Engineer: An isoleucine set among charged residues marks our site on the target, the abasic site processing protein from Advenella. The binder is a nanobody, numbered sequentially along its chain.

Target: MCGRYEFTGPIGKEFDFVQWPEVQPDLDIRPTNEAPVIMATGTSIYEVQLRHWGFIRYWPGKTGKLTKKNLINAMSESITKTRNFKKAFAERRCVIPLNAWFEWPEVPEINGGVKTKVRIFMPDRPTFGAAGIYEDTIDKETGEVTGFFSMLTVEPGQNSPIKSLHDRSPLVLPAHEYDAWLTGAPDLAESLLHPYETPGAFAYEVLR

Starting binder: EVQLVESGGGLVQAGGSLRLSCVASGINFDLLALAWYRQPPGNERDWVATIVGDETEDADSVKGRFTVSRDNAKNTLYLQMNSLEPEDTATYYCWDNNRKIWGQGTLVTVSS

The predicted pose of the binder on its target:
Amino acid sequence: MCGRYEFTGPIGKEFDFVQWPEVQPDLDIRPTNEAPVIMATGTSIYEVQLRHWGFIRYWPGKTGKLTKKNLINAMSESITKTRNFKKAFAERRCVIPLNAWFEWPEVPEINGGVKTKVRIFMPDRPTFGAAGIYEDTIDKETGEVTGFFSMLTVEPGQNSPIKSLHDRSPLVLPAHEYDAWLTGAPDLAESLLHPYETPGAFAYEVLR
Amino acid sequence: EVQLVESGGGLVQAGGSLRLSCVASGINFDLLALAWYRQPPGNERDWVATIVGDETEDADSVKGRFTVSRDNAKNTLYLQMNSLEPEDTATYYCWDNNRKIWGQGTLVTVSS
């Protein structure tokens, strides 16, 4: 599960196609936190919005009371079929800018197999974009609208160092695919649901 | 630049109907969270109705009488107001939730 990431601001030119509001740097974005996402609001018109991480869903519990769940990831392999995500995939796609994300592998190559935080990043893309979906909710009593997003995940590419760390990765998009993802028809967007395969694209650093 | 312009307000007798419009420029409405609010004379602005995608919610005070809708081809938000009562007298405002932008307002006066 991809459940922690970093966004400290756009670095380099990759996101010059949007006007950035003031966004506080955040080294540790967690489920439920607000974070910036990029979405189309017209033909070739893009903007940054702050949205809460995770779709909120309610399920009946054992006692009949509703249990709240926060759906922070959407698996790309099933997104077109999953009731919770399929409409958002068809109609409400976003790009999630990040500088890195975090995992806690328990593998012998890292700290002797002790669960250890690693920071995963792209050396040649200091700020990059993950595929996302978004939605809004309306409070029935106040009319207040709250915005949410969920991050698409994929099985890591065969040659990625991520494969040895975790069985899921954010769906990282090449920069030239942002427009197709944000504004394309659902068939075009579906064609982009594959792991990032560029050799050497990802690196990681071990944190304490 | 995004602007919201309301129209359709006026004087109407109790029991009558009006249709308000809000036209946006500079954006595509069909992907936005949009709402109607109203401000009665001397009072705070009250929520009337909200539309996001295919979903709508209405305030209890107008439920069954007012209907929010939109026409994406015309980039226009509507409020159909039926069975109007004097208590519905207010300036009605269009609200873009994503950009936090109000329109200029359109006055509706419902006479006895």
């Amino acid at each position: 599960m991809c459940g922690r990431y970093e966004f400290t601001g756009p670095i380099g030119k990759e996101f010059d196609f949007v006007q950035w509001p003031e966004v506080q740097p955040d080294l540790d974005i967690r489920p439920t936190n607000e974070a910036p996402v990029i979405m189309a609001t017209g033909t070739s018109i893009y903007e940054v919005q702050l949205r809460h991480w995770g779709f909120i869903r309610y399920w009946p519990g054992k006692t009949g009371k509703l249990t709240k769940k926060n759906l922070i990831n959407a698996m790309s392999e099933s997104i077109t079929k999953t009731r919770n995500f399929k409409k958002a995939f068809a109609e409400r796609r976003c790009v999630i800018p990040l500088n890195a994300w975090f995992e806690w592998p328990e593998v012998p190559e890292i700290n002797g197999g002790v669960k250890t935080k690693v920071r995963i990043f792209m050396p040649d893309r200091p700020t990059f974009g993950a595929a996302g979906i978004y939605e809004d909710t309306i409070d029935k009593e106040t009319g207040e609208v709250t915005g949410f997003f969920s991050m698409l995940t994929v099985e890591p590419g065969q040659n990625s160092p991520i494969k040895s760390l975790h069985d899921r990765s954010p769906l990282v998009l090449p920069a030239h695919e942002y427009d197709a993802w944000l504004t394309g028809a659902p068939d075009l967007a579906e064609s982009l649901l594959h792991p990032y395969e560029t050799p050497g694209a990802f690196a990681y650093e071990v944190l304490r | 630049e995004v602007q919201l312009v309301e129209s359709g307000g006026g004087l109407v007798q109790a029991g009558g109907s009006l249709r308000l419009s809000c036209v946006a420029s500079g954006i595509n409405f069909d992907l936005l969270a949009l709402a109607w609010y109203r401000q009665p004379p001397g009072n705070e602005r009250d929520w009337v109705a909200t539309i996001v995608g295919d979903e709508t919610e209405d305030a209890d005070s107008v439920k069954g009488r007012f209907t929010v809708s939109r026409d994406n081809a015309k980039n226009t938000l509507y409020l159909q107001m039926n069975s109007l009562e004097p208590e519905d007298t207010a300036t009605y405002y269009c609200w873009d939730n994503n950009r936090k932008i109000w329109g200029q307002g359109t006055l509706v006066t419902v006479s006895s």

Analyst: Binder T50, V52 and E57 in CDR2 surround that isoleucine, I138, while framework W47 lies against target residues K140 to G143. All structures and binding changes here are computed, with no confirmation by measurement.

Engineer: Are L31→N, T50→L and V52→T favourable for binding?

Analyst: No, they are predicted to be very unfavourable. Binder T50 and V52 originally rest on target I138, with T50 also hydrogen-bonding to the target's G143 backbone. This candidate has no reliable pose, so the cause is unclear.

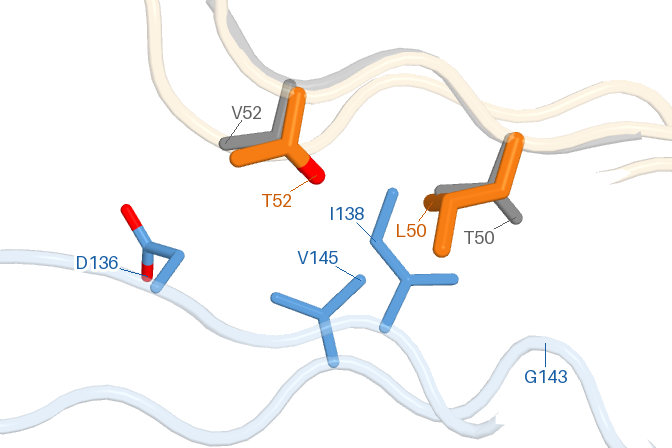
T50→L and V52→T overlaid on the earlier pose near target D136, I138, G143 and V145, with old side chains gray, new ones orange and target residues blue. These views use one predicted model apiece and draw its polar contacts as dashes; the text follows the consensus of the predictions, so the two can differ.

Engineer: Would D30→S and L32→Y in CDR1 make the binder better?

Analyst: Probably, yes; predicted binding improves, and both carry forward. Unlike the aspartate, serine hydrogen-bonds to target T41. Tyrosine keeps leucine's T41 contact, reaches target M39 and hydrogen-bonds to target D136, which leucine's side chain cannot do. These gains apparently outweigh a salt bridge lost between binder D54 and target K87 as the pose shifts.

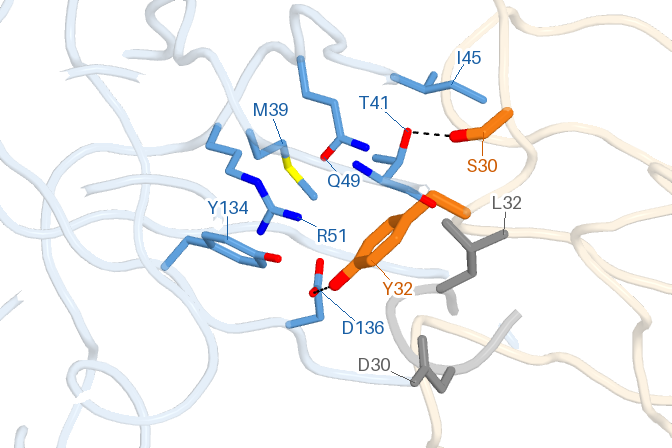
L32→Y and D30→S near target M39, T41, I45 and D136.

Engineer: What are S30→Q, N97→Y and N98→Q likely to do to binding?

Analyst: Likely diminish it greatly. In CDR3, tyrosine adds a hydrogen bond to the target's G143 backbone, but binder position 98 loses one to target E47. Glutamine at 30 loses serine's bonds to target T41, perhaps because it is too long.

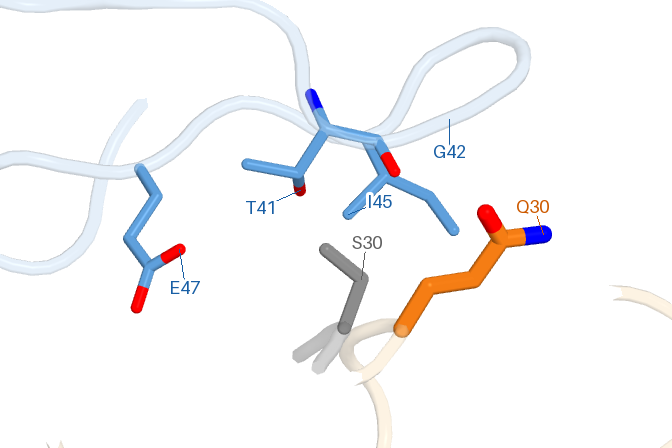
S30→Q near target T41, G42, I45 and E47.

Engineer: Rate N28→P, F29→L and T50→G: helps, hurts, or neutral?

Analyst: Hurts badly, by prediction, and no dependable pose emerges. Glycine removes the side chain that meets target I138, while proline could distort CDR1; either might contribute.

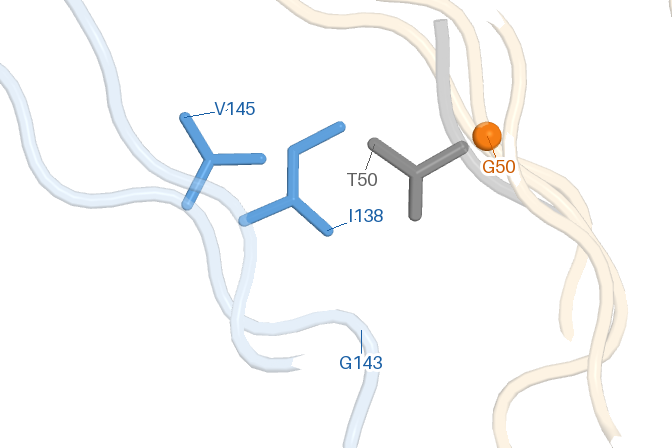
T50→G near target I138, G143 and V145.

Engineer: Are F29→Y and S30→G worth it?

Analyst: Not for binding; little change is expected. Either aromatic ring only grazes target I45. Glycine gives up serine's hydrogen bonds to target T41, suggesting that smallness matters more here than those bonds.

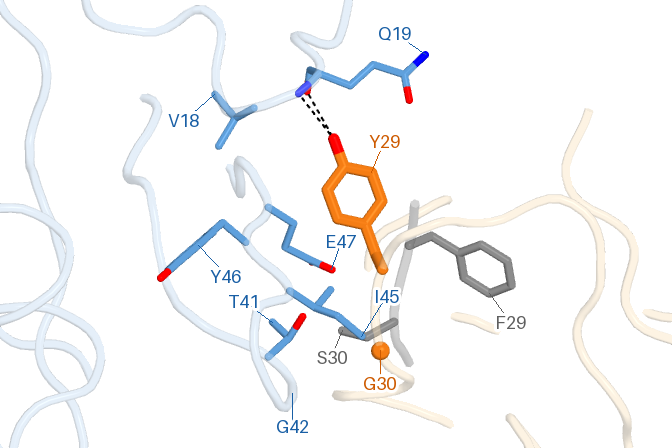
S30→G and F29→Y near target T41, I45 and E47.

Engineer: Do E55→L, D58→Y and N97→K improve recognition of the target?

Analyst: Yes, modelled recognition improves, making this the best design so far. Leucine settles against target D136, where glutamate only brushed target I138. Tyrosine skims target K140, and lysine retains contact with target V145. Removing two negative charges and adding a positive one may suit this acidic surface.

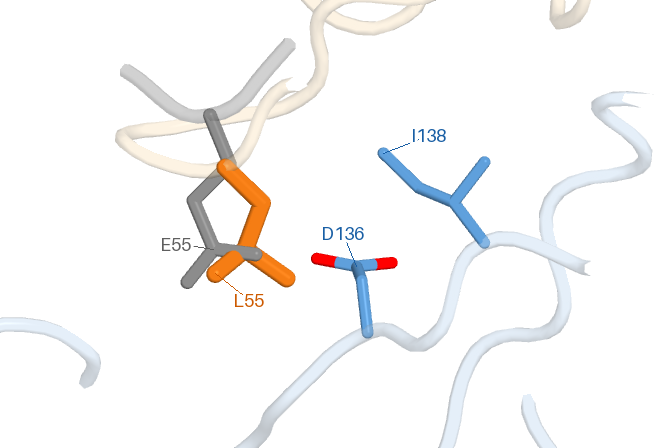
E55→L near target D136 and I138.

Engineer: Is combining F29→S, T50→I and N98→R favourable?

Analyst: No, predicted binding falls sharply, although arginine gains a salt bridge to target E47. Isoleucine still meets target I138 but lacks threonine's hydroxyl, and losing the bond to the target's G143 backbone is a plausible cost.

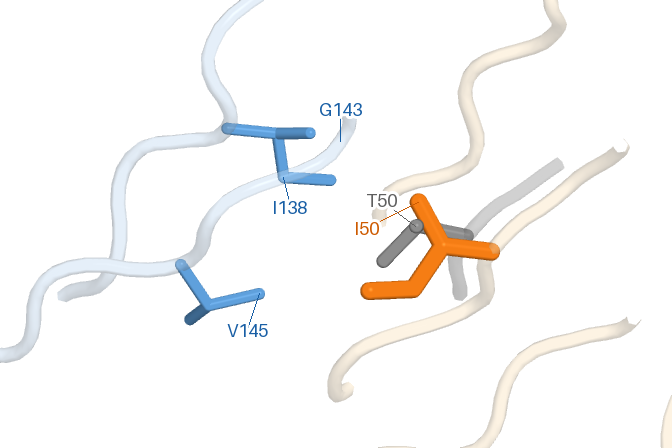
T50→I near target I138, G143 and V145.

Engineer: Would N28→T, F29→G and V52→A make a better binder?

Analyst: Probably not; the prediction is about unchanged. Threonine adds a hydrogen bond to target Q19, while binder S30 loses its packing against target I45. Alanine keeps valine's contacts with target D136, I138 and V145, so a smaller residue seems tolerable.

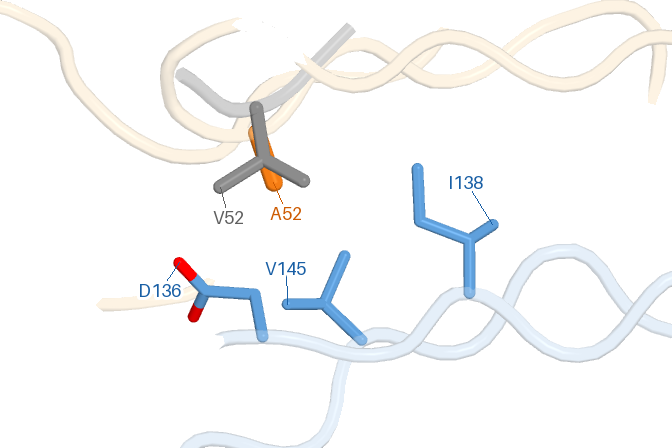
V52→A near target D136, I138 and V145.

Engineer: What should L55→D, Y58→K and R99→Y do to binding?

Analyst: They are expected to diminish it. Aspartate loses leucine's packing against target D136 and returns negative charge to that neighbourhood. Tyrosine forfeits arginine's salt bridge to target E47. Both plausibly suit an acidic site less well.

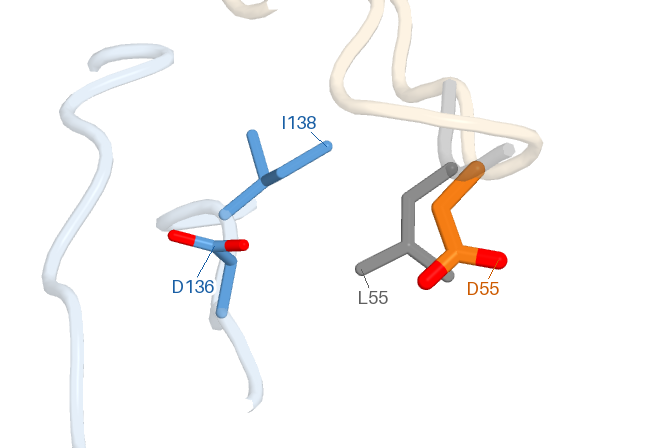
L55→D near target D136 and I138.

Engineer: Do N28→Y, S30→I and E57→Y help, hurt, or neither?

Analyst: They hurt predicted binding severely. Isoleucine touches target T41 without serine's hydrogen bond, and binder position 57 loses target K140, a natural partner for glutamate. Binder T50 also loses its bond to target G143, so the disturbance extends beyond the mutations.

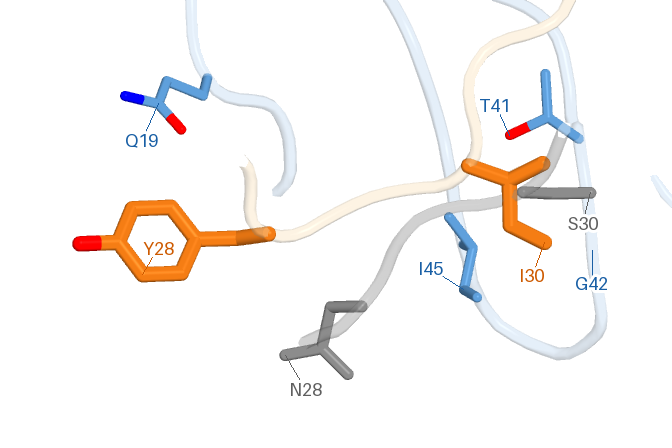
S30→I and N28→Y near target Q19, T41 and I45.

Engineer: How about S30→Y, T50→L and T56→V? Worth it?

Analyst: Probably not; binding is predicted to fall steeply. The small hydroxyl side chains at binder 30 and 50, both bonded to target backbone, give way to bulkier ones. Crowding is possible, but there is no trustworthy pose to show it.

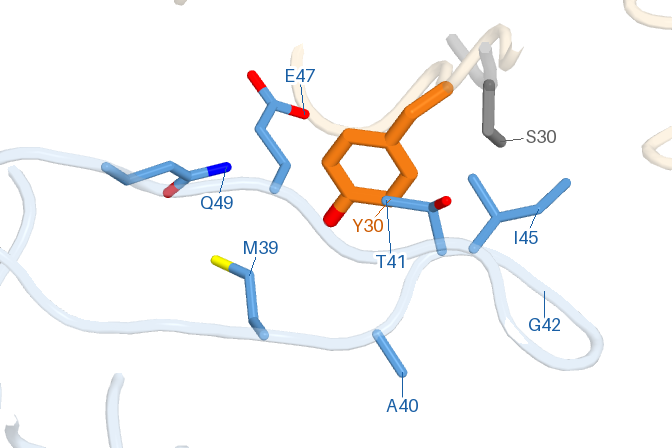
S30→Y near target T41, I45 and E47.

Engineer: Do F29→G, L34→M and K97→F confer better recognition?

Analyst: Yes, computed recognition improves, and all three carry forward. Phenylalanine spreads across target E144 and V145, where lysine met only V145. Glycine makes only glancing contact and methionine nothing steady. Binder N28 gains a hydrogen bond to target Q19, while binder R99 loses its salt bridge. The ring's broader packing may help, though its effect is not isolated.

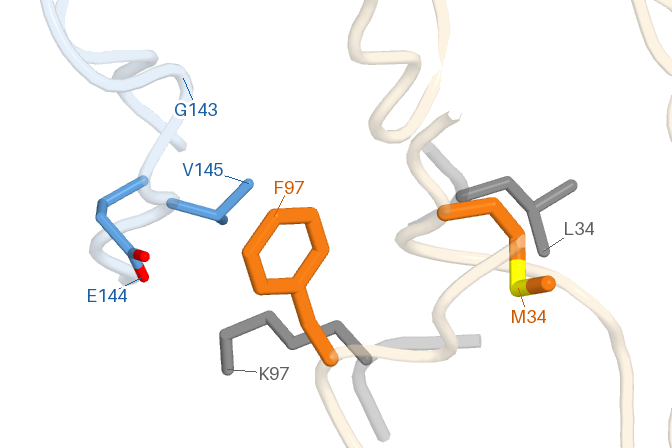
K97→F and L34→M with target G143, E144 and V145.

Engineer: Would you call N28→H, T50→N and T56→Q favourable?

Analyst: No, the prediction is strongly unfavourable. The mutations replace the binder's hydrogen-bond partners for target Q19 and G143, but without a credible pose, contacts cannot settle the cause.

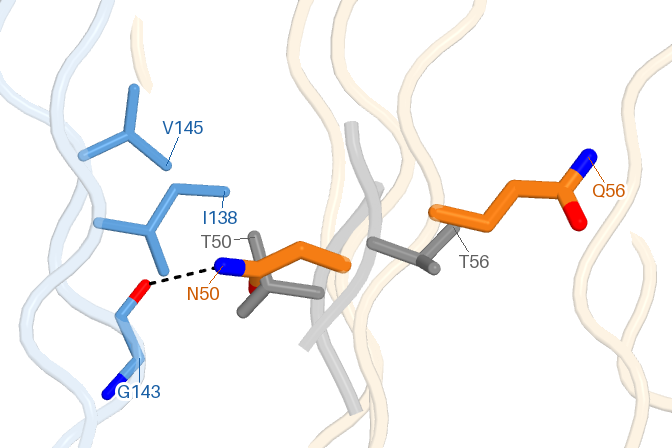
T50→N and T56→Q near target I138, G143 and V145.

Engineer: Would Y32→G, F97→R and R99→Y improve on the best design so far?

Analyst: Probably not; the modelled candidate looks worse. Glycine erases tyrosine's contacts with target M39, T41 and D136. Arginine gains a hydrogen bond to the target's V145 backbone but loses target E144. The lost aromatic packing may outweigh the new polar contacts.

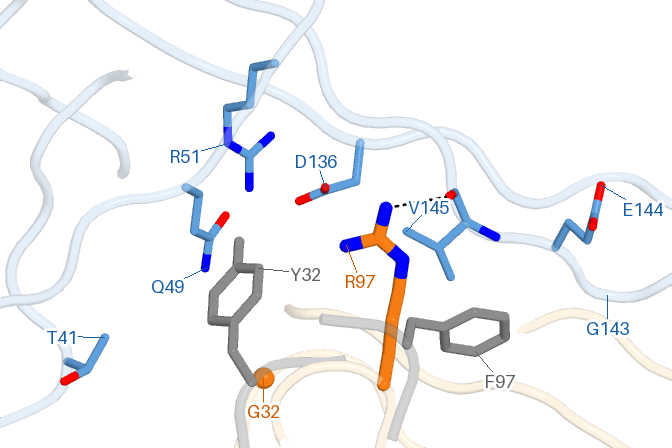
Y32→G and F97→R near target T41, D136, E144 and V145.

Engineer: What is the likely effect of N28→T, F97→K and N98→F?

Analyst: Weaker binding is predicted. Threonine preserves the bond to target Q19, and the new phenylalanine leans on target Q49. Lysine gives up contact with target E144, making that mutation the likeliest cause.

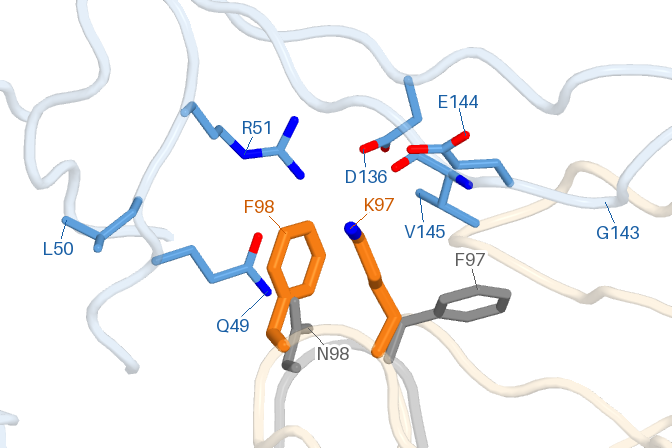
F97→K and N98→F near target Q49, E144 and V145.

Engineer: How do V52→I and F97→K rate: helpful, harmful, or neutral?

Analyst: Very harmful, by prediction. Lysine again loses target E144, while isoleucine keeps valine's partners, so contacts alone do not explain the size of the drop. The previous candidate suffers less with the same lysine, hinting that isoleucine is too bulky.

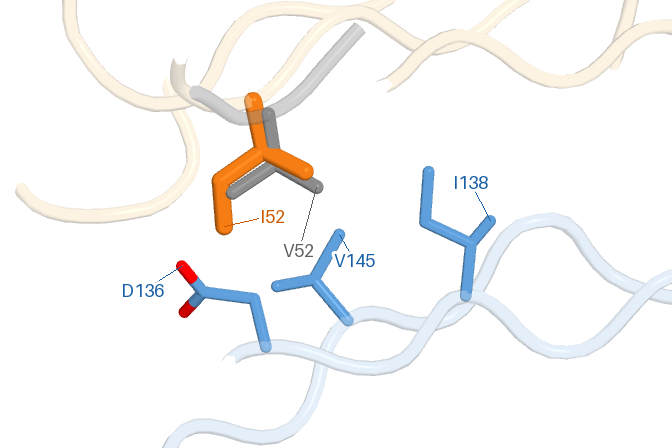
V52→I near target D136, I138 and V145.

Engineer: Are T50→N and F97→I worth making?

Analyst: Probably not; a large fall in binding is predicted. Isoleucine retains target V145 but loses target E144. Asparagine keeps both threonine's packing against target I138 and its bond to target G143, so if it contributes, the reason may be finer geometry.

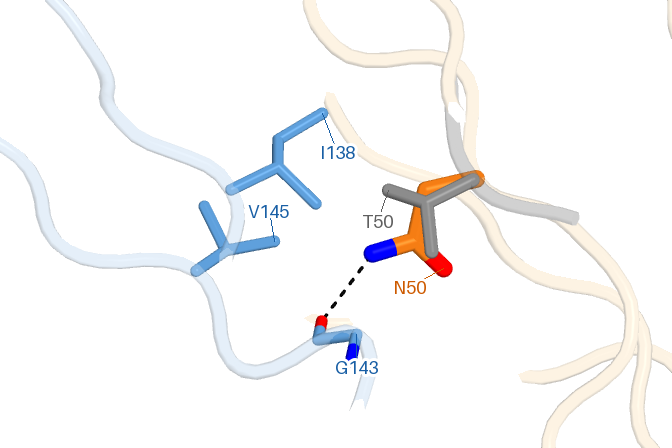
T50→N near target I138, G143 and V145.

Engineer: Which design is best overall?

Analyst: The one carrying F29→G, D30→S, L32→Y, L34→M, E55→L, D58→Y and N97→F, the last by way of lysine. It is predicted to bind far better than the start, with a confidently modelled interface.

Final binder: EVQLVESGGGLVQAGGSLRLSCVASGINGSLYAMAWYRQPPGNERDWVATIVGDLTEYADSVKGRFTVSRDNAKNTLYLQMNSLEPEDTATYYCWDFNRKIWGQGTLVTVSS

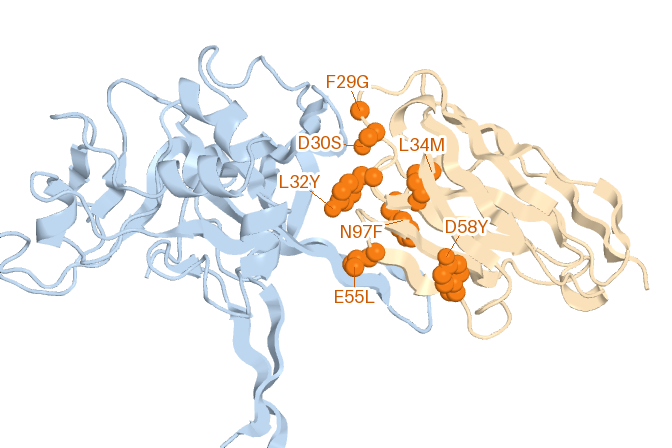
The final complex, with the target pale blue, the binder pale orange and side chains that differ from the start as orange spheres.

Engineer: What does this target want from a binder?

Analyst: The predictions favor a close fit around target I138 and V145: threonine at binder 50, bonded to the target's G143 backbone, and valine or alanine at 52. They also favor aromatic rings, with binder Y32 reaching target M39, T41 and D136, and binder F97 covering target E144 and V145. Binder 30 does best small, as serine or glycine. Binder W47 against the target's K140 to G143 stretch, binder L55 against target D136, and a salt bridge from binder E57 to target K140 support the interface.

The predictions argue against replacing binder T50 or either ring, enlarging 30 or 52, or putting an acid at 55. Because every candidate combines mutations, each of these preferences remains an inference.